# Shaping an antibody against a PAS domain protein

The target is a PAS domain-containing protein from Geovibrionaceae, possibly just one domain of it.

Target sequence: METAVQKTREEVVEAFRMMWGTYPAPVMLITYKHEIVAVNELCASYGTPLGVKCSSLGEAGSHSHCVAAEARRSGKPARKVCYVPSMDMVYDGYWIPVEGEYMIHFGNDITEHVDAERYKNLR

Starting antibody Fv: VH: QVQLQQSAAELARPGASVKMSCKASGYTFTEYKIHWVKQRPGQGLEWIGYIKPSNGDTEYNQNFKDKTTLTADKSSSTAYMQLNSLTSEDSAVYYCARGINQEILAYWGQGTLVTVSA VL: DIVLTQSPASLAVSLGQRATISCRASESRRKLRFGSKNWFQQTPGQPPKLLIYGASFLQSGVPARFSGSGSGTDFSLNIHPMEEDDTAMYFCQQIFLGRQTFGGGTKLEIK

Folding the sequences together gives this model.
């Protein structure tokens, strides 16, 4: 019989900081309940609050819940490129489950790098 | 308990320099930036810049880059701001502040009043 | 550079009524999807006091009659019910890449 040993919150946060700390886009480490437990350096430079749900950070968070729920349910990474009409933005979002019921979440504004018309009509 | 204790009021003449201090206590000084903010009498708040005490890195509002110098002394847990070539426009209260989550300015010093008069 | 336009510049509100202060940023909604949107209170002779961060989160010790909302380029502070202790200057703020931008301020007083 195998016994699974889960990493502690502190171990997951340390690994996150080592791997993602200086990544050149805002990155968050969240729980499966979407609580923000750590942020990388760039994300911190925006004053991103800890201990709150990422869905509470204004309008940008509401559409990510469907894809985040899929990643949580499957245990597999999820990525979705979508158009955010309120910001006239094409958002390339990532949700990556990690050990201990955490996810790495980030998203990139790729509007200047794609044909935005391709995404405005997607359902 | 996080505290930022600022130095006493300064009275100076035009053309002089002043250097004020901000002594931090109740936390690890090198883990957080110290921000500086200007407020002229009856006016709004104007961000000057910050210093990272751990390595001395600074960021300035462009309007203050030639006016101010920010430094920090790790051994005394004290940040400093020097104002050069004083004019009447520099008469203000100057605050130091530390953030929660680094940048959300939850902790403020009591302010240092600088009065520049001929 | 971000410019915050705060309105109104002055506001008088009767005790028990609602006060609303607005803030608008000069940058695009896309650029400002990040960056904490904060509100500060300042009484004469005192440093600014943080009330709201992240547009809508109350700082510890702030009464629930204060609330904030908004995203992107527009955010607001609401006080209901208005009390005597709320007479003060109020400043909005936007954080962006470590930089701190303040609005011009609103003087709030009892009518």
């Amino acid at each position: 019989m195998e016994t699974a040993v889960q990493k502690t919150r502190e171990e997951v946060v340390e690994a996150f900081r080592m791997m993602w700390g200086t990544y050149p886009a805002p990155v968050m480490l969240i729980t499966y309940k979407h609580e923000i437990v750590a942020v990388n350096e760039l994300c911190a430079s925006y004053g991103t609050p800890l201990g709150v749900k990422c869905s509470s950070l204004g309008e940008a968070g509401s559409h990510s819940h469907c894809v985040a729920a899929e990643a949580r349910r499957s245990g597999k990474p999820a990525r979705k490129v979508c158009y955010v009409p309120s910001m006239d933005m094409v958002y390339d979002g990532y949700w990556i489950p990690v050990e201990g019921e955490y996810m790495i979440h980030f998203g990139n504004d790729i509007t200047e790098h794609v044909d935005a018309e391709r995404y405005k009509n997607l359902r | 308990q996080v505290q930022l204790q600022q130095s006493a009021a300064e009275l100076a003449r035009p053309g002089a320099s002043v250097k004020m201090s901000c002594k931090a206590s109740g936390y690890t000084f090198t883990e957080y930036k110290i921000h500086w903010v200007k407020q002229r009498p009856g006016q709004g708040l104007e961000w000057i810049g910050y210093i990272k005490p751990s390595n001395g890195d600074t960021e300035y509002n462009q309007n203050f880059k030639d006016k101010t110098t920010l430094t920090a002394d790790k051994s005394s847990s004290t940040a400093y701001m020097q104002l050069n070539s004083l004019t009447s426009e520099d008469s203000a209260v100057y605050y130091c502040a530390r953030g929660i989550n680094q940048e959300i300015l939850a902790y403020w010093g009591q302010g240092t009043l600088v009065t520049v008069s001929a | 550079d971000i410019v915050l336009t705060q309105s109104p510049a002055s506001l008088a509100v009767s005790l028990g009524q609602r006060a609303t202060i607005s803030c608008r940023a000069s940058e695009s909604r896309r650029k400002l999807r990040f960056g904490s949107k904060n509100w500060f209170q300042q009484t004469p002779g005192q440093p600014p006091k943080l009330l709201i961060y992240g547009a809508s989160f109350l700082q510890s010790g702030v009464p629930a009659r204060f609330s904030g909302s908004g995203s992107g380029t527009d955010f607001s502070l609401n006080i209901h019910p208005m009390e005597e202790d709320d007479t003060a200057m109020y400043f909005c703020q936007q954080i962006f890449l470590g930089r701190q931008t303040f609005g011009g301020g609103t003087k709030l007083e009892i009518k």

The starting site runs from target S45 and Y46 through the loop carrying P49, and includes M87, M89 and the acidic D109 and E112. Binder residues carry H: or L: for heavy or light chain, numbered sequentially along each; target residues have no prefix.

No binder here has been made or tested; all structures and binding effects are predictions. Each step alters the incumbent, the best design so far, and only improvements carry forward.

## 1. L:G35D, L:L97R and L:G98L

How does predicted binding shift with L:G35D, L:L97R and L:G98L? Sharply downward. In CDR-L3, arginine adds hydrogen bonds to S45 and Y46, and leucine rests against S45, while L:D35 only grazes Y46. But the binder moves and L:R30 leaves both methionines, which may outweigh the new bonds.

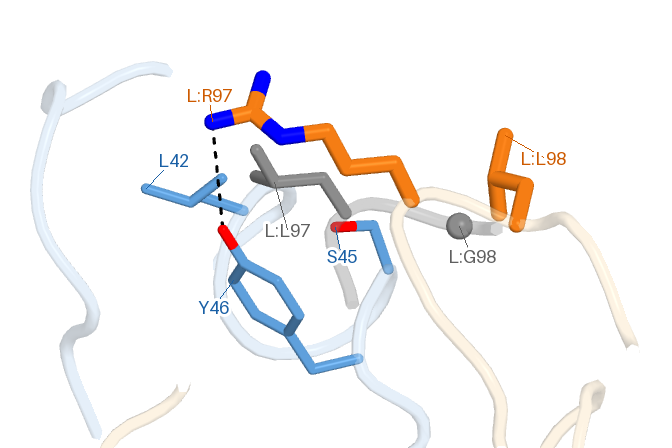
L:L97R and L:G98L beside L42, S45 and Y46, with old side chains gray, new ones orange and target residues blue. Only one of the repeated predictions is pictured each time, with dashes for its possible hydrogen bonds; the text goes by what most predictions agree on, which may be fewer bonds.

## 2. L:G98S

Should L:G98S bind worse than the incumbent? No, it is predicted to bind better, and it takes over. Serine keeps glycine's backbone hydrogen bond to S45, and H:E103 gains contact with G47. Perhaps the less flexible residue steadies CDR-L3.

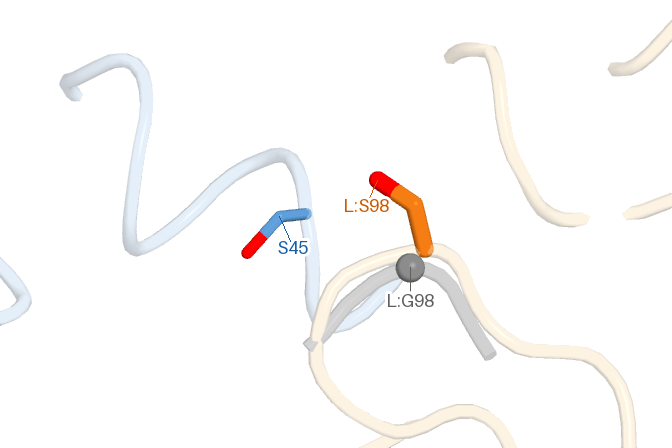
L:G98S beside S45.

## 3. L:F34V

With L:F34V, does the modelled hold change? Yes, it weakens. The CDR-L1 phenylalanine lay against P26 and Y46; valine touches Y46 and M87, and neighboring L:R33 loses both methionines. A short, branched side chain seems a poor replacement for the ring.

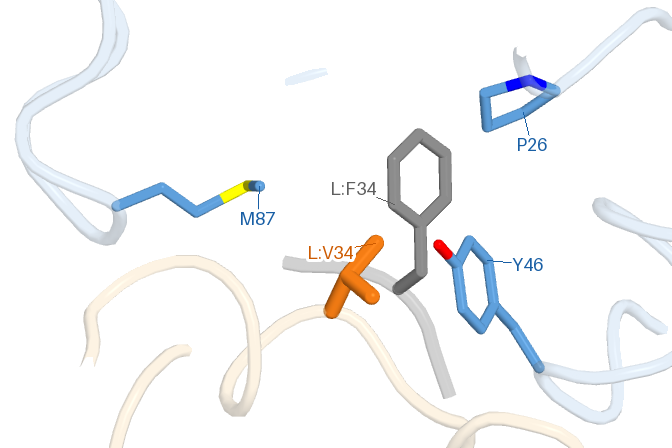
L:F34V with P26, Y46 and M87.

## 4. L:R30L, L:F57L and L:F96Y

Which way do L:R30L, L:F57L and L:F96Y move predicted binding? Downward. L:L30 retains only M89, giving up M87, T111 and the D109 salt bridge. L:L57 loses S56, while L:Y96 still meets Y46. The missing charge pair is a plausible cause, though not an isolated one.

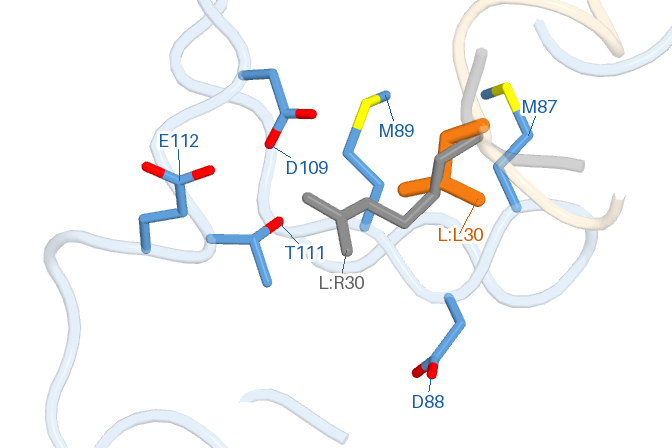
L:R30L with M87, M89, D109 and E112.

## 5. L:R29S, L:F34L and L:S98G

Should we expect weaker binding from L:R29S, L:F34L and L:S98G? Yes, far weaker. L:S29 loses arginine's contact with M87 and its hydrogen bond to the S86 backbone. Leucine, like valine, trades P26 for M87, and glycine undoes the earlier gain.

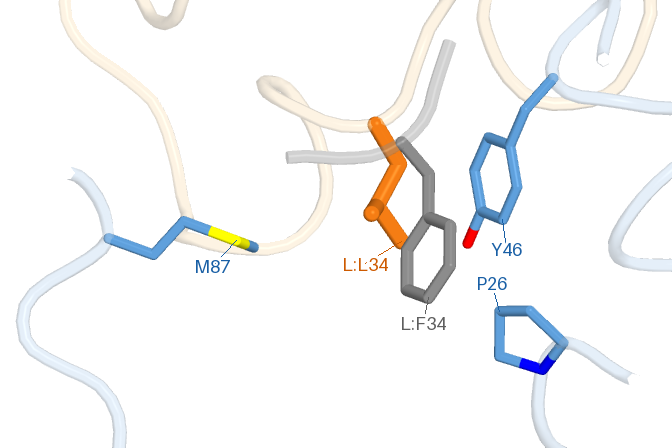
L:F34L with P26, Y46 and M87.

## 6. H:I104Y, L:G35A and L:S98D

Do H:I104Y, L:G35A and L:S98D alter the predicted hold? Yes, it falls greatly, and no reliable pose emerges. The original residues sat by G47, Y46 and S45, respectively. All three grow, so crowding is conceivable, but there are no dependable contacts to check.

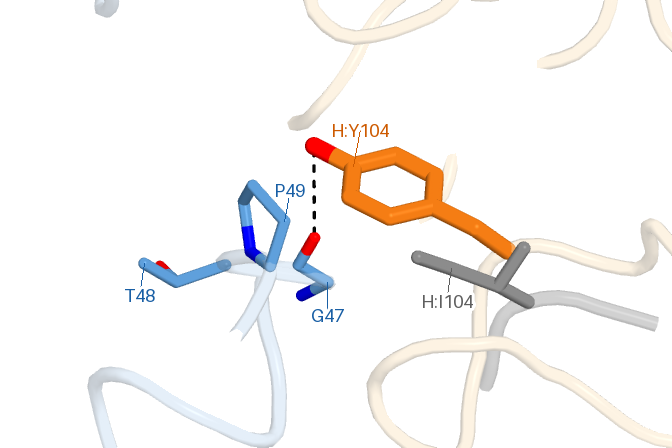
H:I104Y near G47, T48 and P49.

## 7. L:F34V, L:G35L and L:I95A

What happens to computed binding with L:F34V, L:G35L and L:I95A? It drops steeply. L:V34 and L:A95 merely brush Y46, where larger side chains had packed, and L:L35 adds little. L:R30 also loses its D109 salt bridge. Stripping the nonpolar cover from Y46 probably contributes.

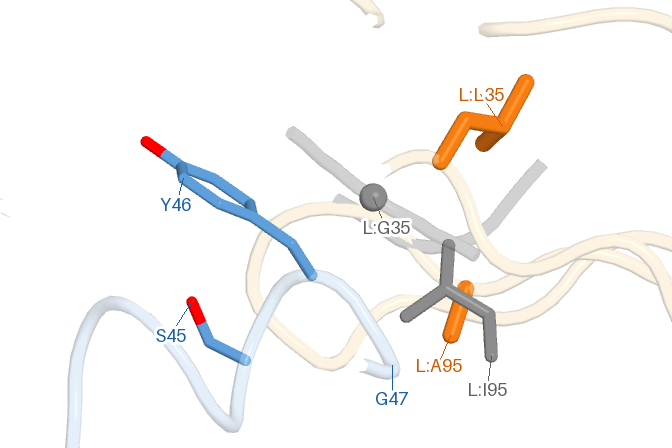
L:I95A and L:G35L near S45, Y46 and G47.

## 8. L:R29I, L:S36G and L:S98G

Would L:R29I, L:S36G and L:S98G bind worse than the incumbent? Yes, that is the prediction. L:I29 makes no lasting contact, and the backbone bond at L:36 moves from Y46 to G47, although L:G98 keeps S45. The binder repositions, parting L:R30 from M89 and D109. Two extra glycines may loosen the loops.

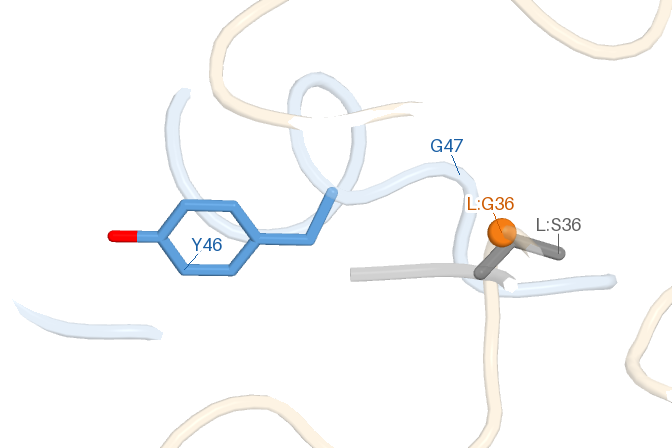
L:S36G beside Y46 and G47.

## 9. L:F34P, L:Y53S and L:F96Y

Swap in L:F34P, L:Y53S and L:F96Y: is the modelled hold any different? Yes, much poorer. Proline abandons P26 and Y46 for M87, and the framework serine scarcely reaches P49, though L:Y96 keeps Y46. Aromatic rings pack well against prolines, and losing two such pairings could be costly.

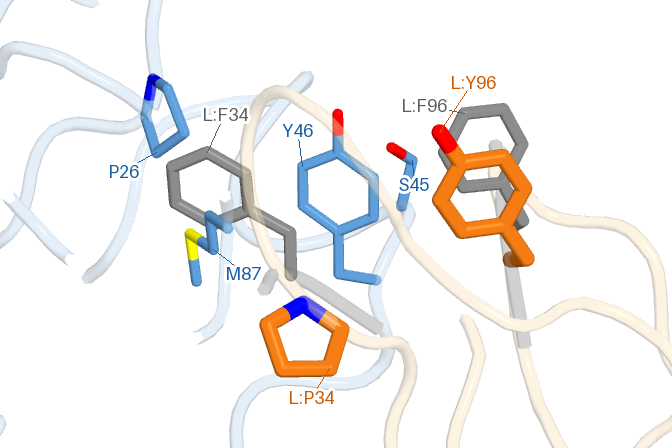
L:F34P and L:F96Y with P26, Y46 and M87.

## 10. L:A55T, L:F57N and L:L97Y

Where do L:A55T, L:F57N and L:L97Y take predicted binding? Upward, giving a new incumbent. In CDR-L2, threonine packs against L57 and hydrogen-bonds to its backbone, where alanine had no stable contact. Asparagine gives up P49 but keeps V52 and hydrogen-bonds to S56. L:Y97 extends to L42, and L:F34 exchanges P26 for both methionines. Small polar groups appear to suit the S56–L57 edge, though no substitution can be credited alone.

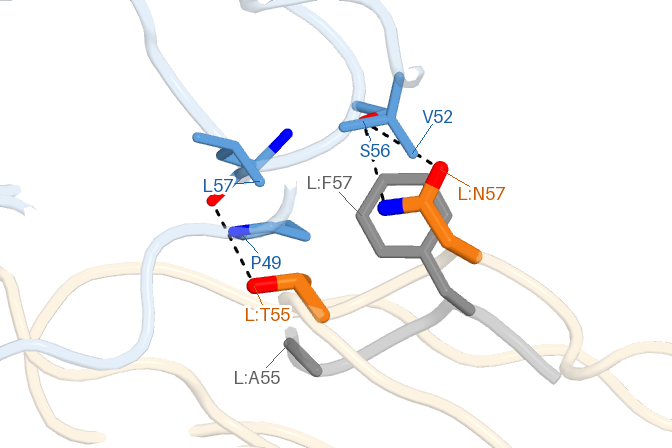
L:F57N and L:A55T with P49, V52, S56 and L57.

## 11. L:F34Y

Is L:F34Y expected to bind worse? No, about the same, so phenylalanine stays. Tyrosine keeps Y46 and touches P26 instead of the methionines. This suggests that the ring matters and the hydroxyl adds little.

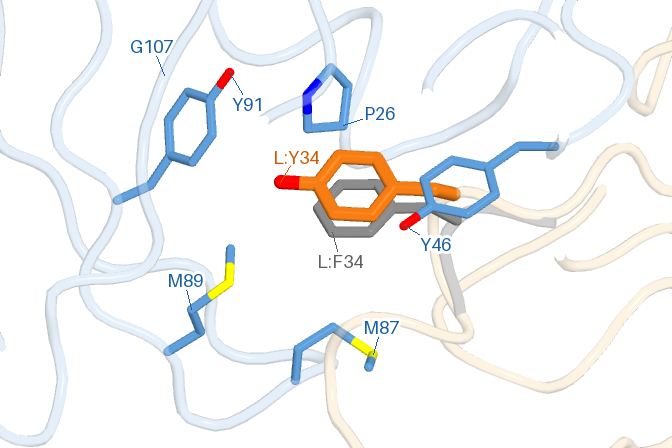
L:F34Y with P26, Y46, M87 and M89.

## 12. L:Y53L, L:I95E and L:Y97L

Does the predicted hold change with L:Y53L, L:I95E and L:Y97L? Yes, it weakens drastically, leaving no trustworthy pose. The tyrosines had covered P49 and V52, and L42 and Y46, respectively. Glutamate might also put an unpaired charge against Y46 and G47, where isoleucine sat.

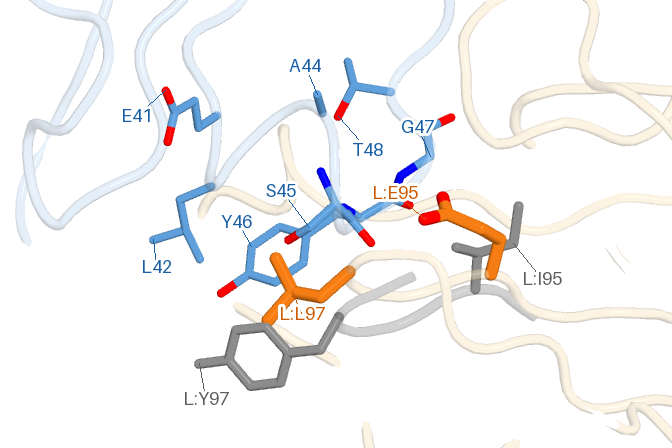
L:Y97L and L:I95E near L42, Y46 and G47, overlaid on the earlier pose.

## 13. L:R29N, L:K31A and L:R33F

How does computed binding respond to L:R29N, L:K31A and L:R33F? It rises, and this becomes the incumbent. L:29 and L:31 make little or no contact before or after. Phenylalanine sacrifices arginine's hydrogen bond to the M87 backbone but spreads across E59, A60, V84, M87 and M89. L:F34 reaches Y91, and framework L:G72 and L:T73 meet S86 and M87. Covering this largely hydrophobic patch is a likely explanation, though untested alone.

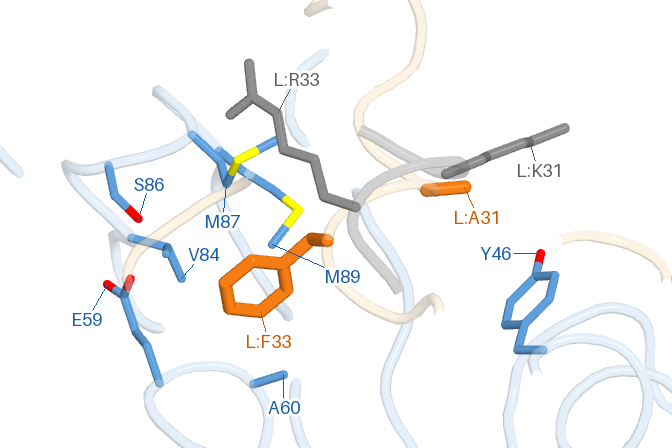
L:R33F and L:K31A with Y46, E59, A60, V84, M87 and M89.

## 14. L:G35E, L:G54L and L:T55D

Should L:G35E, L:G54L and L:T55D fall below the incumbent? Yes, predicted binding is far worse, and the pose is uncertain. The glycines, skimming Y46 and P49, may have no room for side chains. Aspartate replaces the threonine that bonded to L57 and could be repelled by nearby E59.

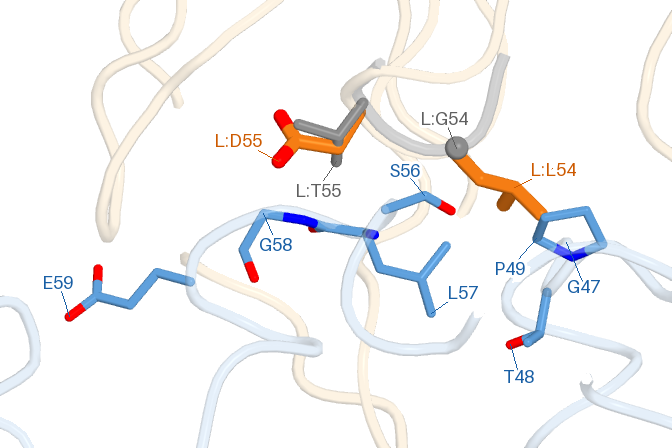
L:G54L and L:T55D near P49, L57 and E59, overlaid on the earlier pose.

## 15. L:R30V, L:F33D and L:S36D

With L:R30V, L:F33D and L:S36D, does the modelled hold differ? Yes, it collapses, with no credible pose. Valine cannot form arginine's salt bridges to D109 and E112. Aspartates replace the ring on the hydrophobic patch and the serine bonded to Y46 and G47, presumably adding charge where it is unwelcome.

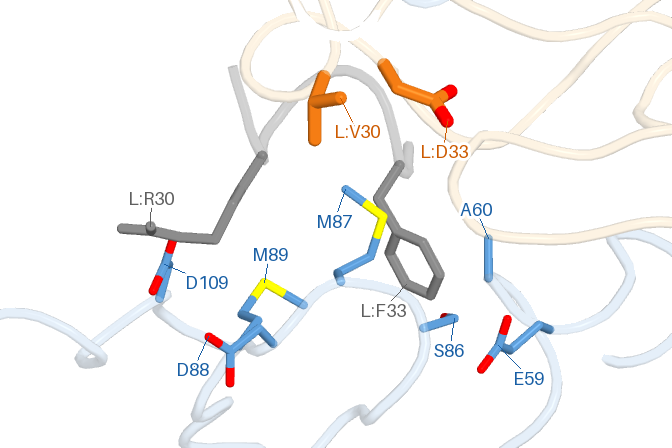
L:R30V and L:F33D near E59, M87, M89 and D109, overlaid on the earlier pose.

## 16. H:N101S, L:N57H and L:F96L

How do H:N101S, L:N57H and L:F96L shift predicted binding? Downward. Histidine preserves V52 and S56, and leucine still meets Y46, but the shorter H:S101 only skims L50, which asparagine packed against. L:T55 also loses L57, and L:R30 loses M87. The cost may be spread over these losses.

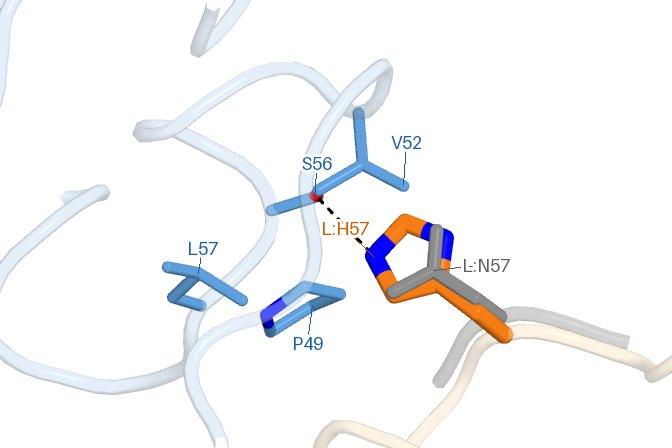
L:N57H with P49, V52, S56 and L57.

## What the target wants

The best design comes from step 13 and carries L:R29N, L:K31A, L:R33F, L:A55T, L:F57N, L:L97Y and L:G98S. It is predicted to bind far better than the start, with a confidently modelled interface.

Final sequence: VH: QVQLQQSAAELARPGASVKMSCKASGYTFTEYKIHWVKQRPGQGLEWIGYIKPSNGDTEYNQNFKDKTTLTADKSSSTAYMQLNSLTSEDSAVYYCARGINQEILAYWGQGTLVTVSA VL: DIVLTQSPASLAVSLGQRATISCRASESNRALFFGSKNWFQQTPGQPPKLLIYGTSNLQSGVPARFSGSGSGTDFSLNIHPMEEDDTAMYFCQQIFYSRQTFGGGTKLEIK

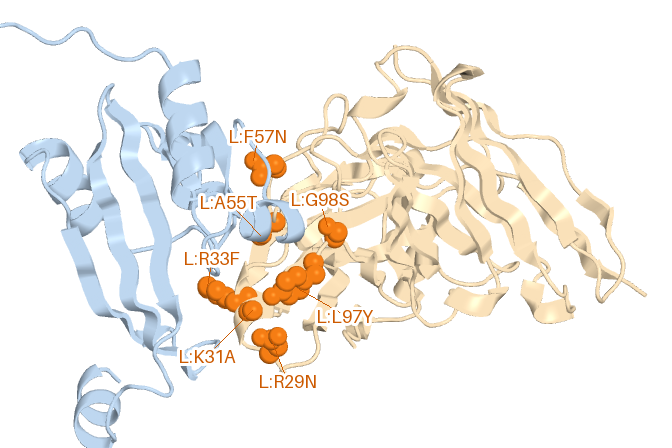
The final complex, with target pale blue, binder pale orange and side chains changed from the start as orange spheres.

The predictions favor an interface carried mainly by the light chain. Target Y46 wants hydrophobic company from L:I95 and aromatics at L:34, L:96 and L:97, with backbone bonds from L:S36 to Y46 and L:S98 to S45. The methionine patch suits phenylalanine at L:33, while D109 and E112 call for arginine at L:30. Small polar residues at L:55 and L:57 suit S56 and L57, and L:Y53 covers P49.

The predictions discourage losing the ring at L:34, adding acidic residues at this interface, and replacing L:G35, whose every variant fared far worse. Only L:34 and L:98 were changed alone, so the other preferences remain inferences from combined substitutions.